# Mutating a nanobody against a Eubacteriales carrier domain

The target was a carrier domain-containing protein from Eubacteriales, and the sequence used may be just one domain of it. The site was a mostly helical surface, with a few loop residues alongside.

Target sequence: MTVSNKSIEDKLDRVFTEKFGCSADKVEMMREHRFLSSEIGFSAANLLELFIEVEKEFGIIFSKDEILSTQFDDYTELVEGINKKLGGE

Starting nanobody (VHH, 119 residues): QVKLEESGGGLVQAGRSLRLSCAASEHTSSALFLGWFRQAPGKERESVAVIDTDTGSTSYADSVKGRFTISRDNAKKTLYLQMNSLKPEDTAVYYCAALRRDGSLTISWGQGTQVTVSS

Modelled complex:
Amino acid sequence: MTVSNKSIEDKLDRVFTEKFGCSADKVEMMREHRFLSSEIGFSAANLLELFIEVEKEFGIIFSKDEILSTQFDDYTELVEGINKKLGGE
Amino acid sequence: QVKLEESGGGLVQAGRSLRLSCAASEHTSSALFLGWFRQAPGKERESVAVIDTDTGSTSYADSVKGRFTISRDNAKKTLYLQMNSLKPEDTAVYYCAALRRDGSLTISWGQGTQVTVSS
Repeated sequence: MTVSNKSIEDKLDRVFTEKFGCSADKVEMMREHRFLSSEIGFSAANLLELFIEVEKEFGIIFSKDEILSTQFDDYTELVEGINKKLGGE
Repeated sequence: QVKLEESGGGLVQAGRSLRLSCAASEHTSSALFLGWFRQAPGKERESVAVIDTDTGSTSYADSVKGRFTISRDNAKKTLYLQMNSLKPEDTAVYYCAALRRDGSLTISWGQGTQVTVSS
């Protein structure tokens, strides 16, 4: 069974809009800017809450190293990480 | 389930100090992170200070660096925030938080303690 990145992006965008109150424009900006950047403006608390909501939404588990790294402060890397954990391409 | 209770807030003059305490119902040494956050009226909750429970590494918001110190006492299950040289812009409700993994990732928040800094 494979899960497309588009399907993951759609669900993730909804997490941002519904759980974090982000506008559609801000979610689009996330493709080009890291979450913690001044352009997006997530705090460390927001990023921790994001990991929590993503685990719930997709039924996946992040390791402590993944939570502590800067890898998933990036929209594209996060989508790819979710896909990898779901066993898709 | 961990329960967190903040204390030590109050009304204080600018330039003075306060020490916040956060009592936990369970040992917090199993948490991934412990931290203090704050929320001023009309603003989002922001990180103030965080401690990595494994390494003891600390991280602070730029606005509080050199003035605030996070620490913990694992035997007492207590997290502290020493706040020196307080400014009116430090006025907020202060929350302690624990990020834990008990199967799933969860964050526990205290109910908050008000800190008001008068000029």

The site took in the target's helical residues A44, A45, L48, E49, F51, I52, E55, K64, I67 and L68, plus S43, I61, F62 and S63 in loops. Numbering runs sequentially along each chain, with no antibody numbering scheme.

All structures and binding effects here were computed rather than measured, with a model scoring each interface. A script chose the mutations, and each trial was built on and compared with the best design so far, called the current lead. The first lead was the starting nanobody, which the model could not place reliably on the target.

## Trial 1: D54→E and S104→W

With D54→E in CDR2 and S104→W in CDR3, predicted binding was essentially unchanged. The first mutation lengthened an acidic side chain and the second added a large aromatic ring, but the nanobody still had no dependable binding mode. Neither was kept.

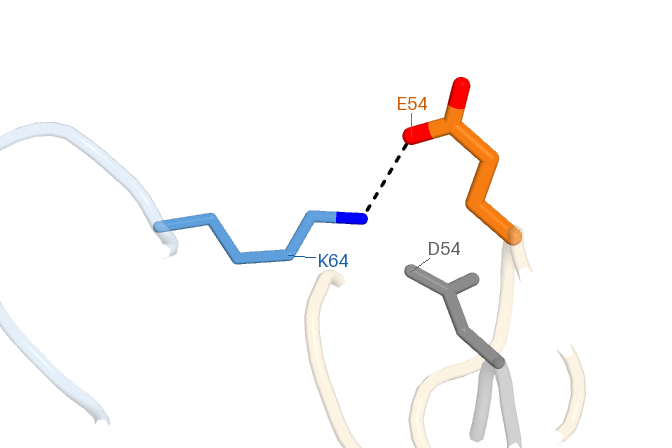
Binder D54→E near target K64, with the old side chain in gray, the new one in orange and target residues in blue. These views use one predicted model apiece and draw its polar contacts as dashes; the description keeps to bonds found in a majority of the models.

## Trial 2: S104→I and L105→I

The CDR3 pair S104→I and L105→I ranked worse and was dropped. It put bulky, β-branched side chains next to each other, which can restrict a loop's shape. With both placements uncertain, though, no contact could explain the result.

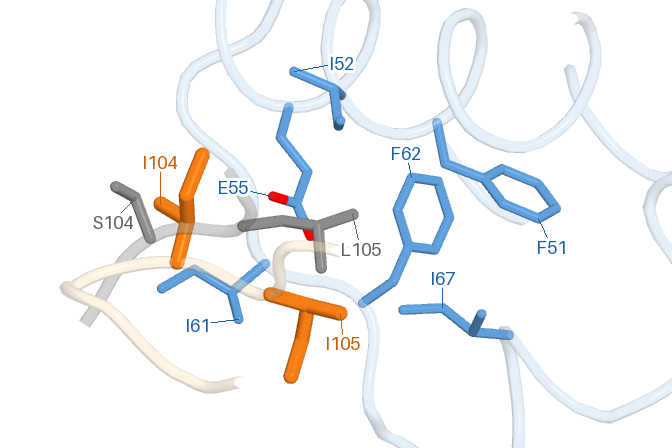
Binder S104→I and L105→I with target F51, I52, E55, I61, F62 and I67.

## Trial 3: R101→M

R101→M, also in CDR3, reduced predicted binding. Methionine kept a long, flexible side chain but gave up arginine's charge and hydrogen-bond donors. The complex remained too uncertain to say whether that was the cause, and arginine stayed.

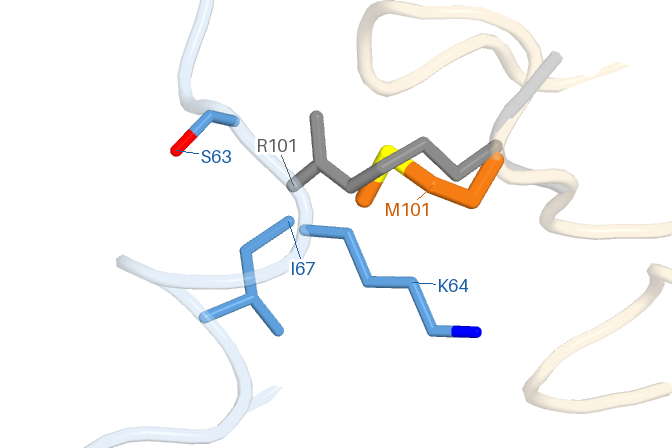
Binder R101→M with target S63, K64 and I67, the old binder overlaid on the new pose.

## Trial 4: R101→T and L105→F

Combining R101→T with L105→F gave a design that was inferior by the score. A short polar residue replaced the arginine and a rigid ring replaced the leucine. Again there was no trustworthy structure to interpret, so the starting sequence remained the current lead.

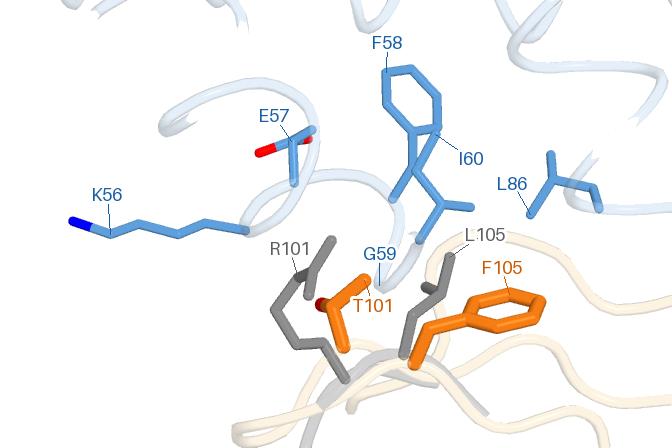
Binder R101→T and L105→F with target K56, E57, F58, G59, I60 and L86, the old binder overlaid on the new pose.

## Trial 5: T106→S

T106→S in CDR3 ranked better and became the current lead. The model now settled on a placement, in which binder S106 only grazed target I52. So light a contact hardly accounts for the gain. Serine is threonine without its branching methyl group, and removing that may have let the loop take a more suitable shape.

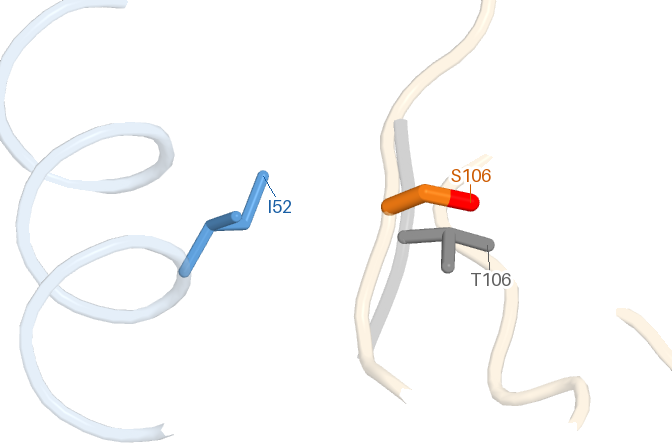
Binder T106→S beside target I52.

## Trial 6: R100→I

Predicted binding improved with R100→I, which was carried forward. Neither residue at this CDR3 position had a persistent contact with the target. The gains appeared elsewhere: binder F33 packed against target L48, framework F37 met target A44, and a backbone hydrogen bond formed between binder R45 and target S43. This suggests an indirect effect on how the nanobody sat.

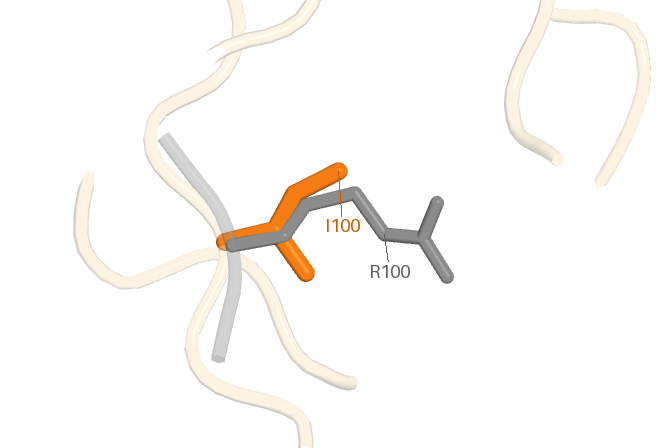
Binder R100→I, with no target residue near enough to be drawn.

## Trial 7: R101→W

R101→W ranked far worse and was rejected. In the current lead, binder R101 formed a salt bridge with target E55 and a hydrogen bond to the backbone of target F62. With tryptophan, the model lost its reliable placement altogether. Arginine's guanidinium group can serve an acid and a backbone carbonyl at once, a job that a neutral indole presumably could not take over.

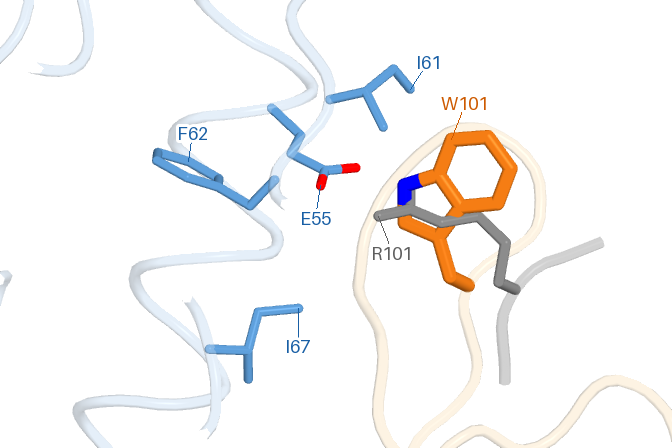
Binder R101→W with target E55, I61, F62 and I67, the variant overlaid on the earlier pose.

## Trial 8: L105→V

L105→V sharply reduced predicted binding. Binder L105 had nestled against target F51, I52, E55 and I67, a largely hydrophobic patch, whereas the valine variant had no well-defined binding mode. Valine is also nonpolar, but it is shorter and branches nearer the backbone, so it probably could not reach as far into the patch. Leucine stayed.

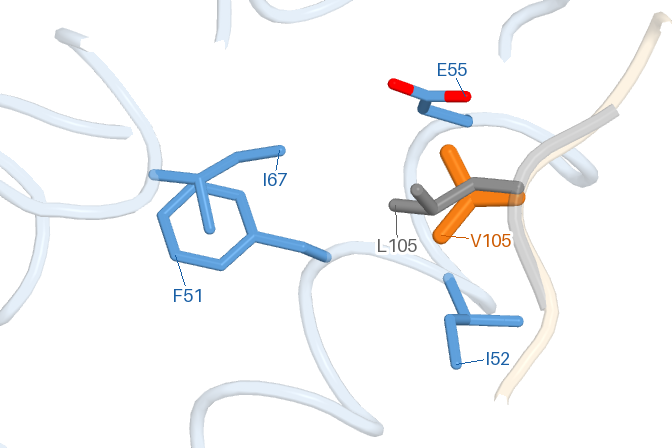
Binder L105→V with target F51, I52, E55 and I67, the variant overlaid on the earlier pose.

## Trial 9: L105→Y

L105→Y was far inferior by the score and was discarded. Leucine's packing against target F51, I52, E55 and I67 again gave way to an uncertain complex. Tyrosine is longer and flatter, and it ends in a polar hydroxyl. Taken with valine, this pointed to a patch that selects for shape as well as hydrophobicity.

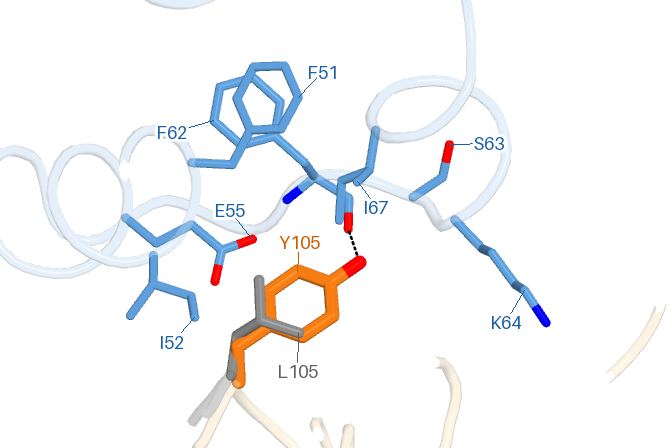
Binder L105→Y with target F51, I52, E55, F62, S63, K64 and I67.

## Trial 10: L32→W

In CDR1, L32→W was superior by the score and became the current lead. Leucine had packed only against target K64. Tryptophan spread across target S63, K64 and I67 and added a backbone hydrogen bond with K64. Its broad ring plausibly suited both the lysine's aliphatic stem and the neighboring isoleucine.

Other contacts shifted too. Binder F33 left target L48 and picked up K64, while binder F37 lost target A44 and L48.

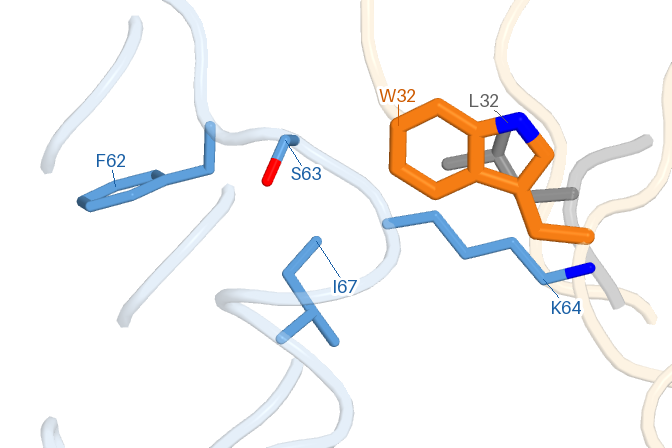
Binder L32→W with target F62, S63, K64 and I67.

## Trial 11: W32→F

W32→F ranked worse, so tryptophan was retained. Phenylalanine preserved the backbone hydrogen bond with target K64 and the packing on K64 and I67, but no longer reached S63. In the framework, binder F37 gained target L48 and lost A45, and the hydrogen bond from binder R45 to target S43 disappeared. The smaller ring seemed to cover only part of the available surface.

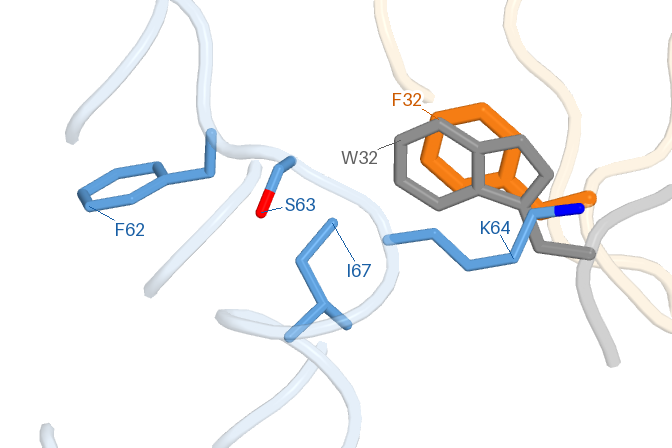
Binder W32→F with target F62, S63, K64 and I67.

## Trial 12: W32→F and S104→P

Pairing W32→F with S104→P reduced predicted binding, and the current lead stood. Binder F32 again held target K64 and I67 but missed S63, and neither serine nor proline at 104 engaged the target consistently. Binder F33 lost target K64, and binder R45 lost target S43. Since W32→F had already ranked worse alone, the drop was not evidence against proline.

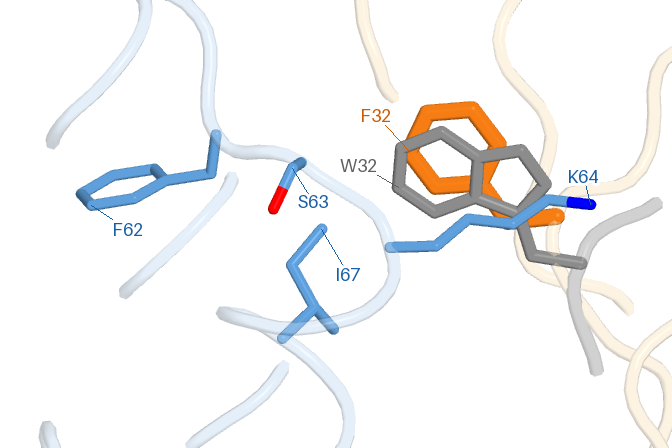
The W32→F mutation of this pair, with target F62, S63, K64 and I67.

## Trial 13: D52→F and I107→P

D52→F in CDR2 together with I107→P in CDR3 ranked far worse and was not kept. Binder D52 had formed a salt bridge with target K64, and binder I107 had packed against target I52. The variant could not be placed with confidence. Phenylalanine removed the charge, while proline shortened a hydrophobic side chain and constrained the backbone. Either or both could have been responsible.

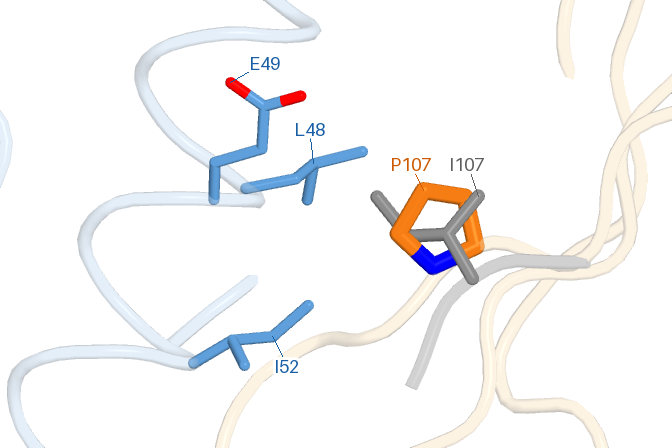
Binder I107→P with target L48, E49 and I52, the variant overlaid on the earlier pose.

## Trial 14: F33→Y

F33→Y in CDR1 left predicted binding about where it was. Both rings packed against target K64 and L68, so the added hydroxyl appeared to be tolerated without contributing anything. The current lead kept phenylalanine.

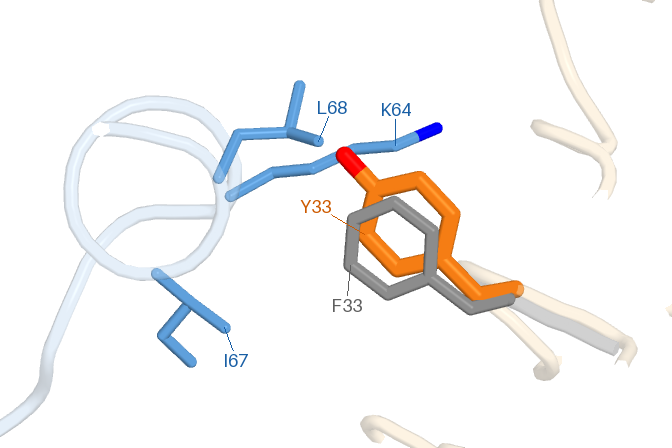
Binder F33→Y with target K64, I67 and L68.

## Trial 15: R101→Y and L105→I

With R101→Y and L105→I, predicted binding fell steeply and the pair was rejected. Binder R101 had bonded to target E55 and F62, and binder L105 had packed on target F51, I52, E55 and I67. No reliable pose survived the change. Tyrosine cannot form a salt bridge, and isoleucine has leucine's size but different branching. The result fitted the earlier sensitivity of both positions, without separating their effects.

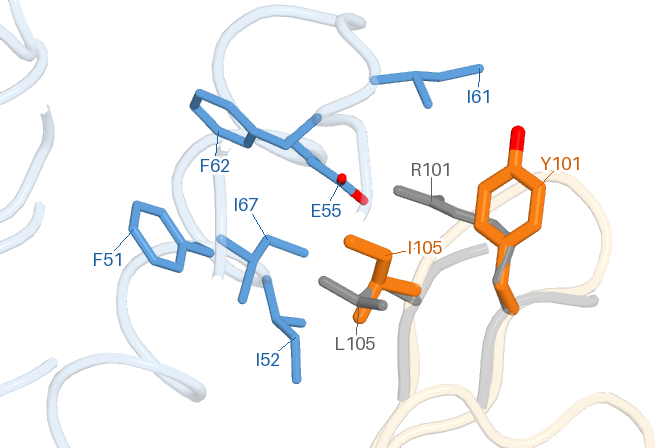
Binder R101→Y and L105→I with target F51, I52, E55, I61, F62 and I67.

## Trial 16: W32→Q

W32→Q was far inferior by the score and was dropped. Glutamine still touched target K64 but lost the backbone hydrogen bond to it, along with the packing on S63 and I67. The bond between binder R45 and target S43 also went. Tryptophan outranking leucine, phenylalanine and glutamine suggested that this spot rewards a broad, mostly nonpolar face.

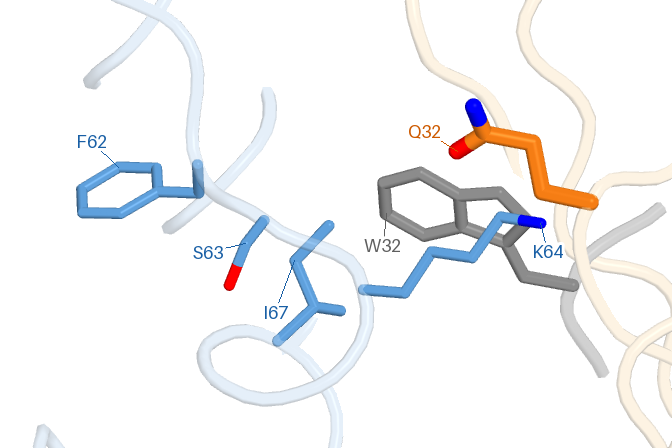
Binder W32→Q with target F62, S63, K64 and I67.

## Trial 17: S106→M

S106→M ranked level with the current lead, which kept serine. Despite its length, methionine only brushed target I52, just as serine had. Neither is β-branched, which is consistent with the earlier gain having come from removing threonine's branch, though it does not prove it.

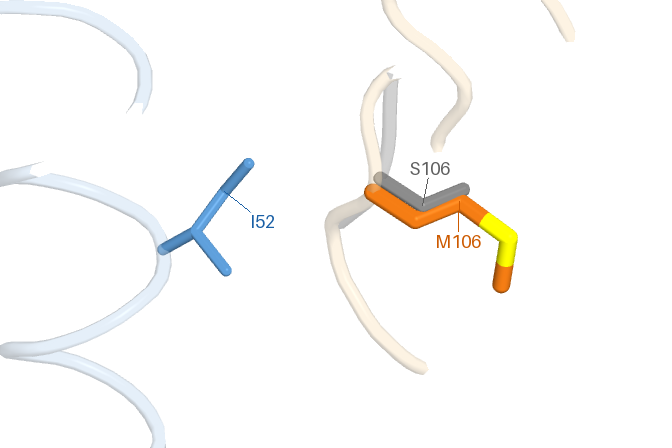
Binder S106→M beside target I52.

## Trial 18: F33→L and S104→P

F33→L with S104→P improved predicted binding, and both entered the current lead. Binder L33 kept the packing on target L68 but gave up K64, while position 104 still had no lasting target contact. The hydrogen bond between binder R45 and target S43 was lost, so it was evidently dispensable.

The contacts did not explain the gain. Leucine may have fitted better beside W32, or proline may have stiffened CDR3 usefully, but neither mutation was tested alone.

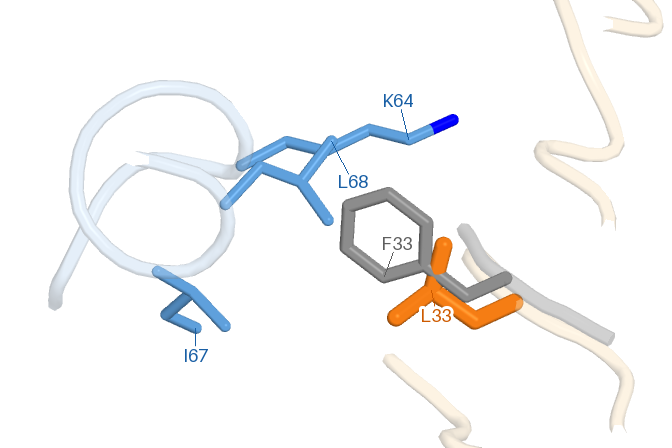
Binder F33→L with target K64, I67 and L68.

## Trial 19: T55→S

T55→S in CDR2 made no real difference to the ranking and was not adopted. Neither side chain held a contact with the target, so losing a methyl group here probably mattered little.

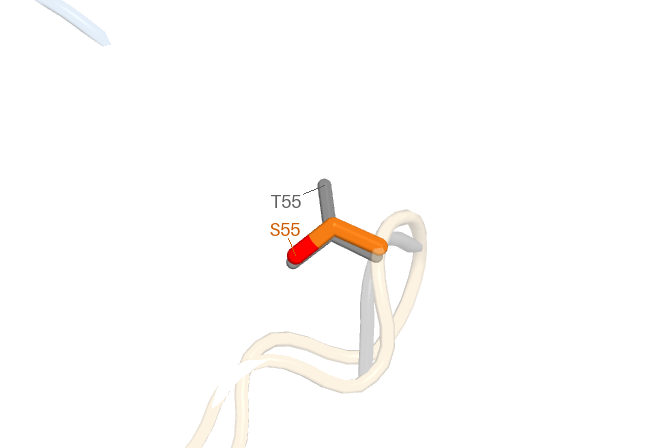
Binder T55→S, with no target residue near enough to be drawn.

## The resulting design

The best design overall came from trial 18 and carried L32→W, F33→L, R100→I, S104→P and T106→S. It ranked far better than the start, although its predicted interface was only moderately confident.

Final sequence: QVKLEESGGGLVQAGRSLRLSCAASEHTSSAWLLGWFRQAPGKERESVAVIDTDTGSTSYADSVKGRFTISRDNAKKTLYLQMNSLKPEDTAVYYCAALIRDGPLSISWGQGTQVTVSS

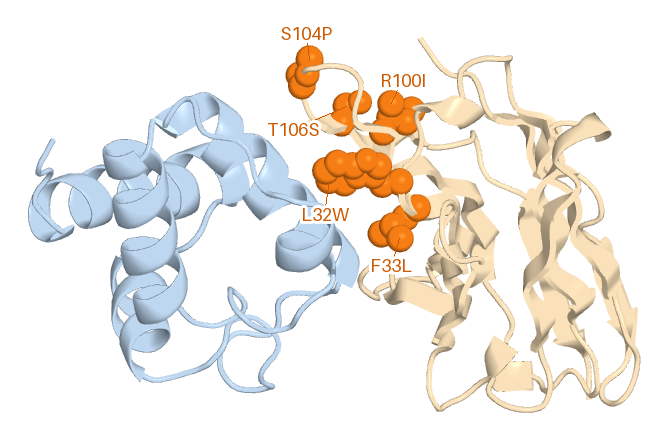
The whole final complex, with the target in pale blue, the binder in pale orange and side chains that differ from the start as orange spheres.

## What this target wants from a binder

The predictions favored a hydrophobic core supported by charge pairs. In CDR3, binder L105 packed on target I52, E55 and I67, and binder I107 on target L48 and I52. Binder R101 paired with target E55 and bonded to the F62 backbone. Every variant that replaced R101 or L105 ranked worse, so arginine and leucine were the preferred choices.

In CDR1, the predictions favored a large aromatic at 32, with tryptophan covering target S63, K64 and I67, and a hydrophobic residue at 33 against target L68. Binder D52 and D54 formed salt bridges with target K64, and framework F37 and W109 packed on target A45, although the individual value of those contacts was not established. Binder positions 100, 104 and 106 had little direct contact and may have mattered through loop shape, with isoleucine preferred to arginine at 100 and serine or methionine to threonine at 106.

The changes to avoid, by these predictions, were removing the positive charge at 101, shortening or enlarging the leucine at 105, putting a smaller or polar residue at 32, and combining D52→F with I107→P.